A nanobody against a KTSC domain-containing protein

A lone tyrosine was the only aromatic residue at the site considered here, on a KTSC domain-containing protein from Alphaproteobacteria. It sat on a strand, in a patch that also took in loop residues and a helical face with both hydrophobic and acidic side chains. Every structure and outcome that follows was predicted by computer, and none came from an experiment.

The target sequence: MKKYLIAAAISLVTSNALAVSRYEITNVTCETVQALIRTEGEVILVYRSSGILGLPIYDRYVLGQQYCMSGEVARGAGVPTVDKKYCPVRKCVESEIFRAR

The starting binder, a nanobody of 124 residues: QVQLVESGGGLVQAGGSLKVSCAASGRTLAIVYMAWFRQAPGKEREFVSGISIAGTTYYADSVKGRFTISRDNTKNTVSLQMDSLKPEDTAVYYCAATQRLNINPYDPEEYAYWGQGTQVTVSS

Backbone model:
């Protein structure tokens, strides 16, 4: 009994730690995507790129600069949603100050 | 696991007003849809009103213009302001929620989490 309780507690701690939520957005509205980001601060969005190839995209999007690492800036980006070809969101990109020549 | 707790039910005279509220706890993931359903004795549970995380609202035809749903995404609470109450509104009101992104908001089978309900009684 005691051994099983210890194992369960360890599993719960590890399953809850630091996970960024993942959302497949092919059939999701832009307003819902933006509300998810505002609510959680950072999310991973899964979708297919626009254009002929329709490549699978799996990338992190953020509410703002506070979610970016040192040397990065939060820049405007777009994701395709069910109702917009370009739903405005933000992602962290390398700052030009830190870019190597 | 999401836990839902309703409050604010009670007895009110016809034509009166009442506000019911529901608080969600126990999860860090976004709750995408929240809704109110109701069940009168001898009847099936029916949709009353719903609201998405984006703020889109849904109403049963029988309550449009009389009921107003609202939510606070930071506290994960939903409220239903019920005005011009009729005896036909007497029921147990249940809060429901889901983390699913795309649902038919009118369908109770779409919702994963349910409260225990709060009684609303409208007297003549």

Numbering ran sequentially along each chain, with no antibody scheme. That tyrosine, the target's Y23, joined V28 and L36 in contacting the binder's L101 in CDR3. Next door, the binder's N102 lay against the target's N27 and hydrogen-bonded to its backbone. In CDR2, I53 met the target's A35, L36 and T39, and A54 met its E31. In CDR1, A30 touched the target's T39 and E40, making a backbone hydrogen bond to E40.

All mutations were in the binder. Each mutant was built from, and compared with, the working design, meaning the best so far, which at first was the starting nanobody.

1. L101I with N102Y gave a large predicted loss. The mutant could not be placed reliably on the target, so only the old contacts offered clues. Isoleucine branches closer to the backbone than the leucine that had reached the target's Y23, V28 and L36. Tyrosine replaced a small amide with a bulky ring, which may have cost the hydrogen bond to the target's N27.

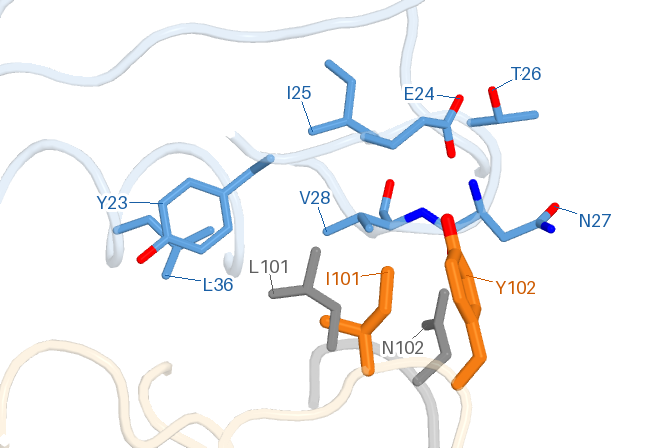
L101I and N102Y overlaid on the earlier pose near target Y23, N27, V28 and L36, with old side chains gray, new ones orange and target residues blue. The close-ups each come from a single predicted structure, whose polar contacts are dashed; the discussion ignores those that don't recur across predictions.

2. R27F with A54S was predicted to bind much worse, and no dependable complex emerged. The binder's R27 in CDR1 had made no lasting contact, whereas A54 had rested against the target's E31. Serine adds only a hydroxyl, so the contacts did not readily explain so large a drop.

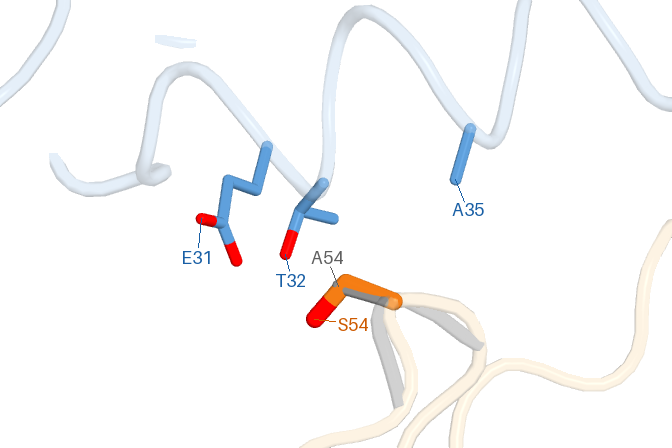
A54S overlaid on the earlier pose, beside target E31, T32 and A35.

3. With V32L and A54T, predicted affinity fell sharply and the binding geometry became uncertain. The binder's V32 in CDR1 had only grazed the target's L36. Both replacements were larger, and either might have crowded the target's helical face.

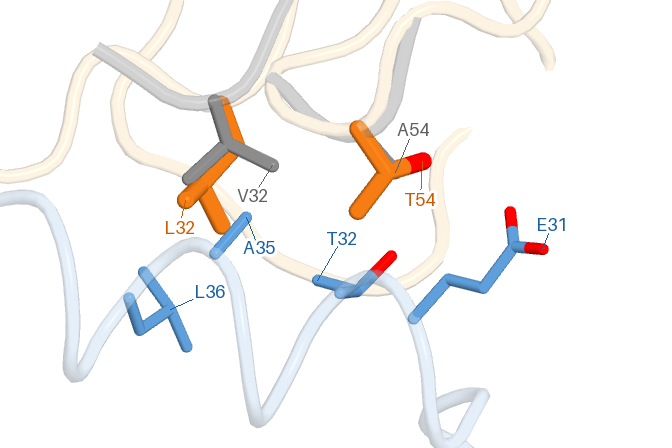
A54T and V32L overlaid on the earlier pose, with target E31, T32, A35 and L36.

4. A30P with L101V made a poorer predicted binder. Proline still touched the target's T39 and E40, but the backbone hydrogen bond to E40 was gone, plausibly because proline has no amide hydrogen to donate. The shorter valine kept the target's Y23 and V28 but no longer reached L36.

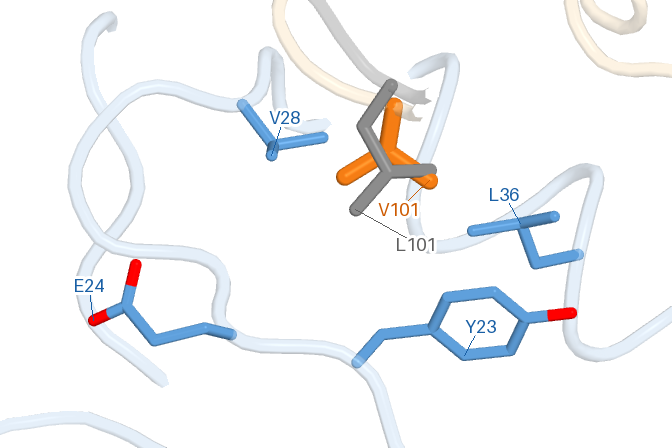
L101V among target Y23, E24, V28 and L36.

5. L29P with L101V produced a large predicted gain and became the working design. Valine again met the target's Y23 and V28 without L36, so the contrast with the previous mutant lay in where the proline went. In CDR1, L29 had brushed the target's S21 and E40, and P29 added just a light touch on Y23. Such faint contacts hardly explained the gain; proline may instead have stiffened the loop in a useful shape while sparing the backbone of A30.

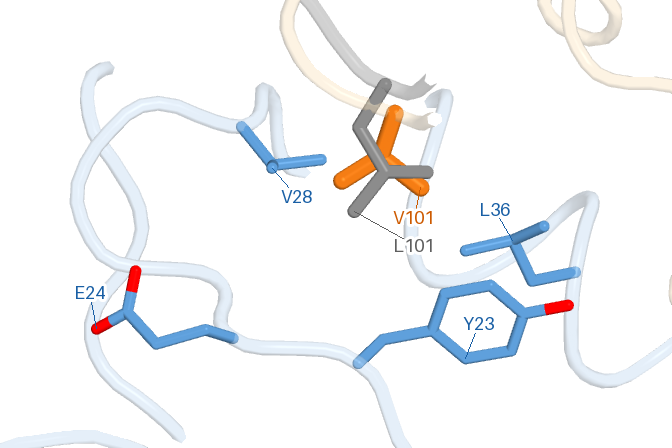
L101V with target Y23, V28 and L36 and nearby E24.

6. A30V with V101E was computed to be strongly unfavorable, leaving no trustworthy model of the complex. Glutamate put a charge where valine had lain against the target's Y23 and V28, probably a poor match for that hydrophobic surface. A branched residue at binder position 30 may also have disturbed the close approach to the target's T39 and E40.

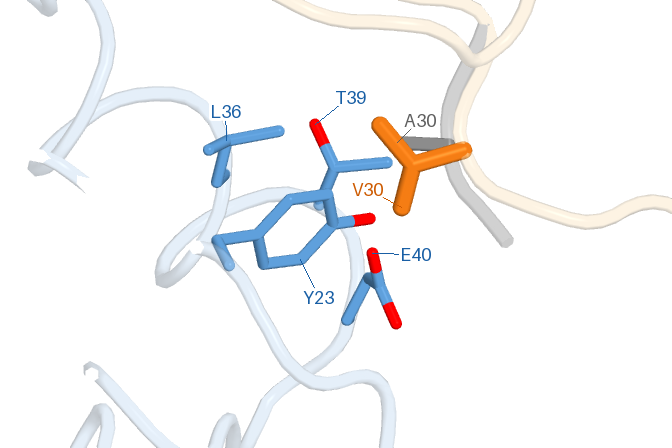
A30V overlaid on the earlier pose, near target Y23, L36, T39 and E40.

7. Predicted affinity dropped steeply with R27Q and A54L, and the mutant found no convincing placement. The binder's R27 had only skimmed the target's T39, while A54 in this working design sat against both E31 and T32 of the target. Leucine may have been too large for a spot that a methyl group had filled.

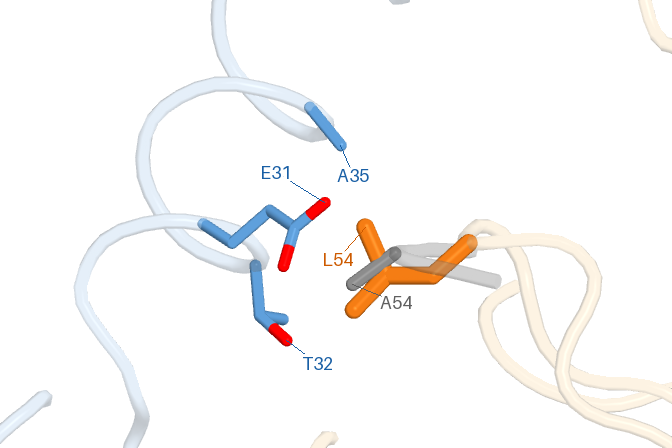
A54L beside target E31, T32 and A35.

8. The mutant carrying R27G, T28F and V101L was predicted to bind better, and it took over as the working design. Glycine gave up the arginine's marginal contact with the target's T39. In CDR1, T28 had touched the target's E40, and the broader phenylalanine kept that contact while extending to A19. The restored leucine met the target's Y23 and V28, as valine had, and the binder's N102 regained its hydrogen bond to the backbone of the target's N27. The added hydrophobic contact and the recovered bond could both have helped, but no mutation could be credited alone.

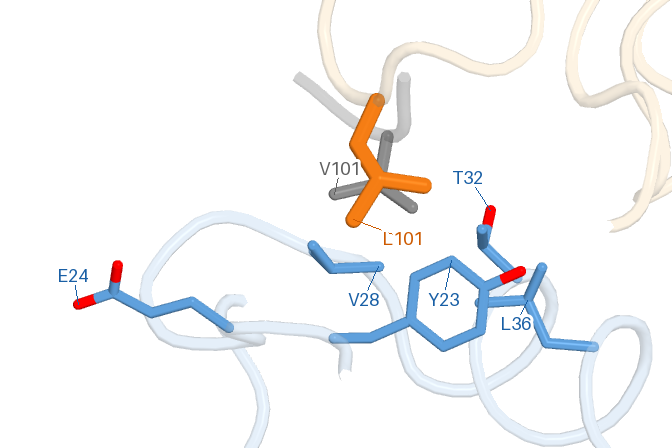
V101L among target Y23, E24, V28, T32 and L36.

9. A54K with N102L brought a large predicted loss and no settled binding mode. Lysine might seem a natural partner for the target's acidic E31, but it is far longer than the alanine that had fitted there. Leucine is close to asparagine in size, yet its side chain cannot hydrogen-bond to the backbone of the target's N27.

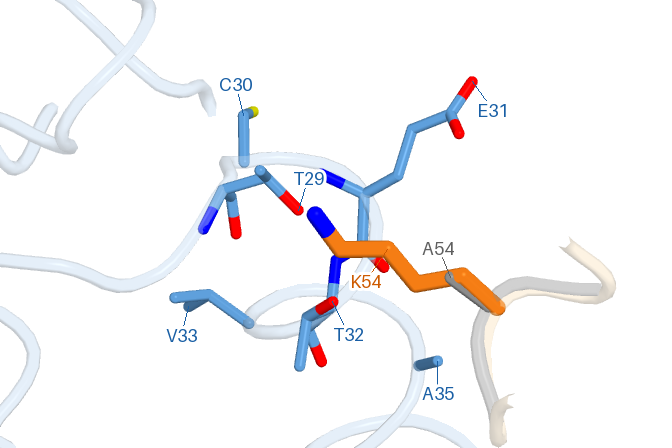
A54K overlaid on the earlier pose, with target E31, T32, A35 and neighbors.

10. F28N, P29Q and I53L together made a far poorer predicted binder. Asparagine lost the ring's contacts with the target's A19 and E40 and touched L18 instead. Glutamine kept proline's light contacts but lacked its backbone constraint. Leucine at binder position 53 held the target's A35 and L36 but let go of T39, suggesting that shape mattered there as well as hydrophobicity. The binder's L101 picked up the target's L36, evidently without making up the difference.

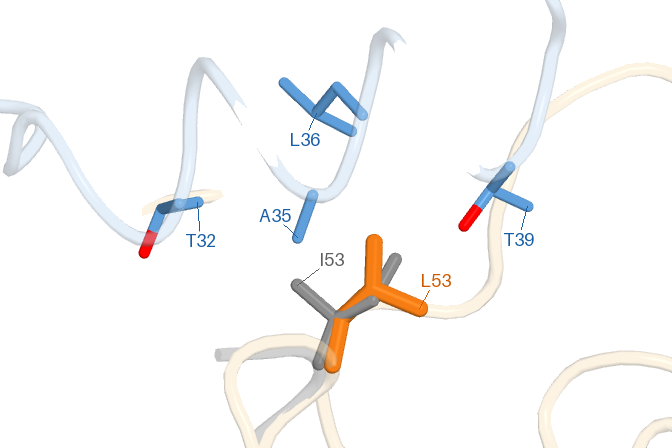
I53L against target T32, A35, L36 and T39.

11. The combination of F28S, V32I and I53Y was computed to be highly unfavorable, with no reliable complex to inspect. Serine removed the ring that had covered the target's A19 and E40. Tyrosine may have overfilled the space I53 had occupied against the target's A35, L36 and T39, while isoleucine added bulk at binder position 32, which had only just reached the target's L36.

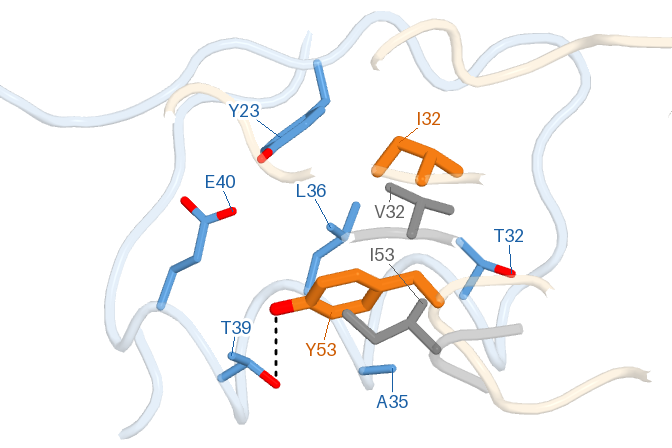
I53Y and V32I near target Y23, A35, L36, T39 and E40.

12. With L101F and N102Y, the nanobody was predicted to bind far worse, and its position on the target was unresolved. Phenylalanine could in principle stack with the target's Y23. However, adjacent rings in CDR3 may have been too bulky for the surface at the target's Y23, V28 and N27, and the amide suited to N27's backbone was gone.

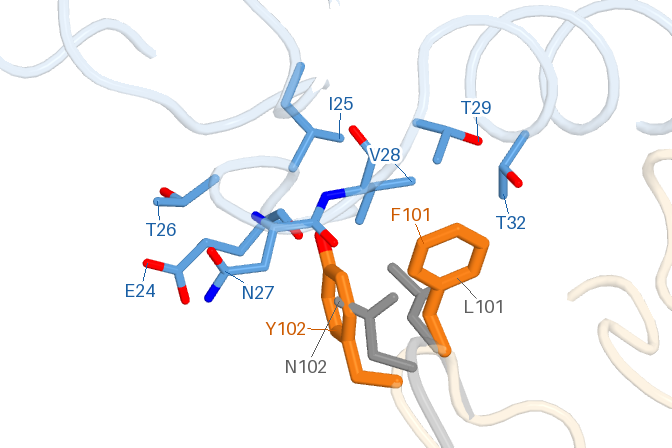
N102Y and L101F overlaid on the earlier pose, near target E24, N27, V28 and T32.

13. A large predicted loss followed F28M, P29S and I53T, and no credible arrangement was found. Methionine traded the flat ring on the target's A19 and E40 for a flexible chain, and serine probably loosened CDR1. Threonine kept isoleucine's branching but offered less hydrophobic surface to the target's A35, L36 and T39.

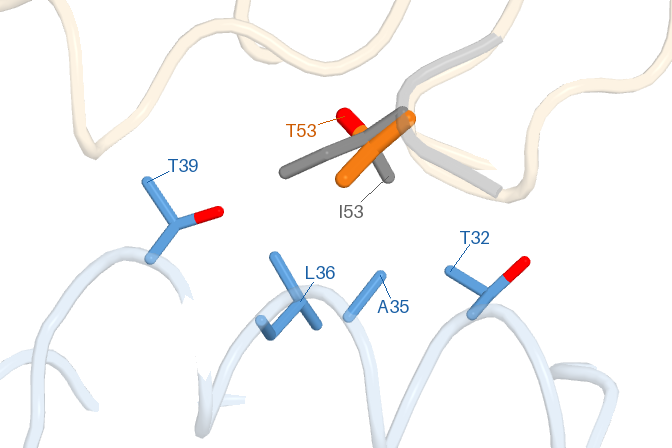
I53T overlaid on the earlier pose, facing target T32, A35, L36 and T39.

14. F28N, A54Y and L101F sent predicted affinity far down and left the complex ill-defined. They removed a ring from the target's A19 and E40 and introduced rings where smaller side chains had met its E31, Y23 and V28. Aromatic bulk seemed useful only in the right place, although the separate effects were unknown.

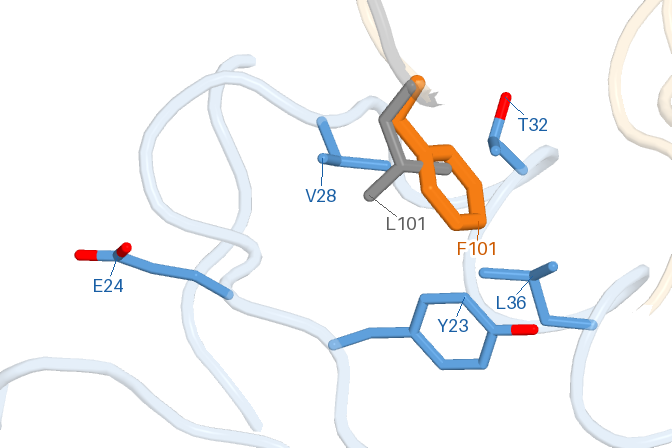
L101F overlaid on the earlier pose, among target Y23, E24, V28, T32 and L36.

15. F28I, A54L and L101G yielded a much poorer predicted binder that could not be positioned with any certainty. Glycine left no side chain to cover the target's Y23 and V28. Leucine again enlarged the residue facing the target's E31, and isoleucine may have lacked phenylalanine's reach toward its A19.

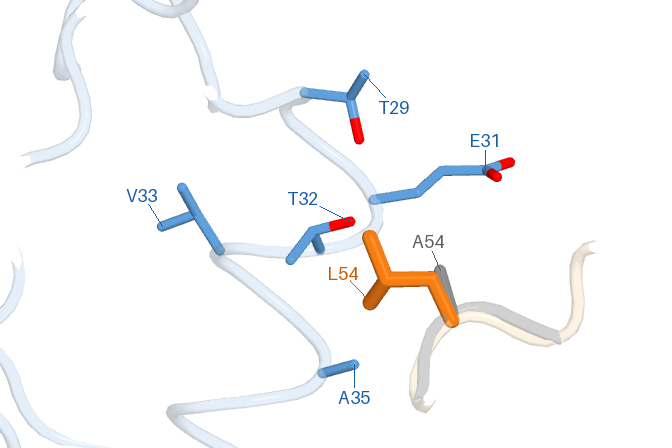
A54L overlaid on the earlier pose, beside target E31, T32, A35 and neighbors.

16. P29A with L101I was computed to be very unfavorable. Locally, little changed: alanine still brushed the target's S21, Y23 and E40, and isoleucine still met Y23 and V28. Elsewhere, though, the binder's F28 lost the target's A19 and E40, and N102 lost its hydrogen bond to the target's N27. Each mutation apparently unsettled its neighbor, which would fit a role for proline in positioning CDR1.

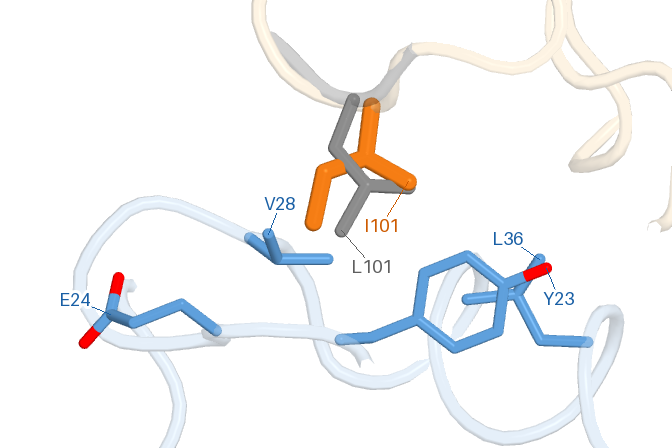
L101I near target Y23, E24, V28 and L36, with the old binder overlaid on the new pose.

17. A54V with L101I was predicted to bind worse. Valine kept the contact with the target's E31, and isoleucine reached L36 as well as Y23 and V28. But the binder's I53 came away from the target's L36 and T39, and F28 from its A19. The larger residue at position 54 may have nudged CDR2 off the helix, though the shift could also have begun at position 101.

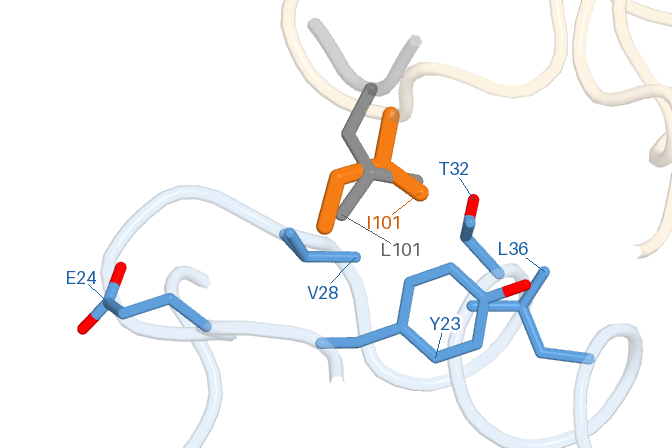
L101I with target Y23, E24, V28, T32 and L36.

18. Predicted affinity fell a long way with F28Y and A30V. Tyrosine kept the target's A19 but lost E40. Valine touched E40 but gave up both the backbone hydrogen bond and the target's T39. The binder's I53 also lost the target's L36, and a new hydrogen bond from the binder's T56 to the target's E31 did not compensate. Even modest additions to CDR1 seemed to upset its fit.

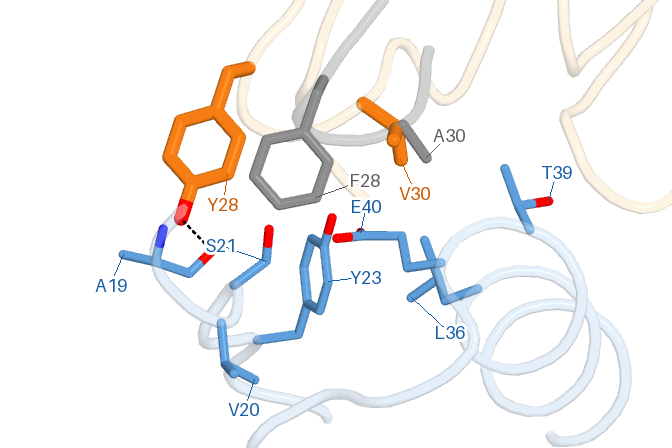
A30V and F28Y near target A19, S21, Y23, L36, T39 and E40.

19. I53Y, L101I and N102S resulted in a large predicted loss, with no well-supported placement on the target. Tyrosine again brought a ring to the target's A35, L36 and T39, and isoleucine altered the branching against its Y23 and V28. Serine can hydrogen-bond, but it may have been too short to reach the backbone of the target's N27.

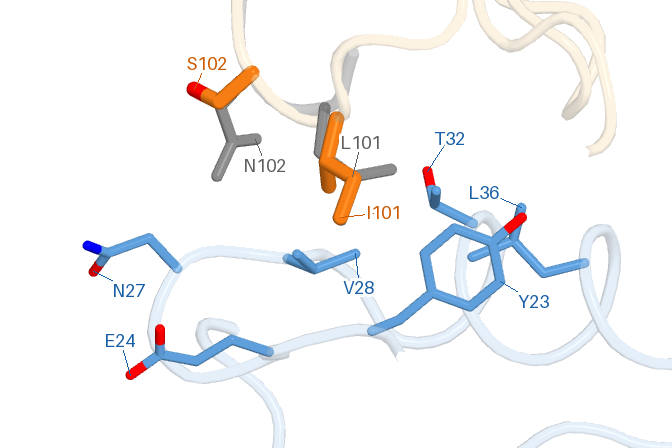
L101I and N102S overlaid on the earlier pose, near target Y23, N27, V28 and L36.

The best design overall was mutant 8, a far better predicted binder than the start, with a confidently modelled interface. Because position 101 had returned to leucine, it differed from the start only by R27G, T28F and L29P, all in CDR1.

The final sequence: QVQLVESGGGLVQAGGSLKVSCAASGGFPAIVYMAWFRQAPGKEREFVSGISIAGTTYYADSVKGRFTISRDNTKNTVSLQMDSLKPEDTAVYYCAATQRLNINPYDPEEYAYWGQGTQVTVSS

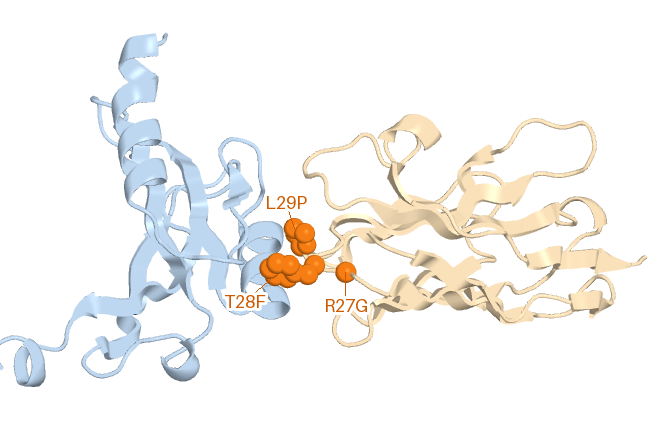
The whole final complex, with the target pale blue, the binder pale orange and the side chains that differ from the start as orange spheres.

Mutations always came in groups, so the preferences at single positions remained inferences. In CDR1, the predictions favored phenylalanine at binder position 28 against the target's A19 and E40, flanked by glycine at 27 and proline at 29, which may have shaped the loop. They favored alanine at 30, close to the target's T39 and with its backbone free to bond to E40. In CDR2, they favored isoleucine at 53 across the target's A35, L36 and T39, and a small alanine at 54 against its E31. In CDR3, they favored an aliphatic residue at 101 on the target's Y23 and V28, with leucine and valine each appearing in an improved design, and asparagine at 102 for the backbone of the target's N27.

The predictions argued against anything larger than alanine at binder positions 30 and 54, rings at 53, 101 or 102, and glutamate or glycine at 101. They also argued against giving up F28 or P29 once these were in place. Even conservative swaps, such as isoleucine for leucine at 101, appeared only in poorer predicted binders, suggesting that this target asked for side chains of the right shape as much as the right chemistry.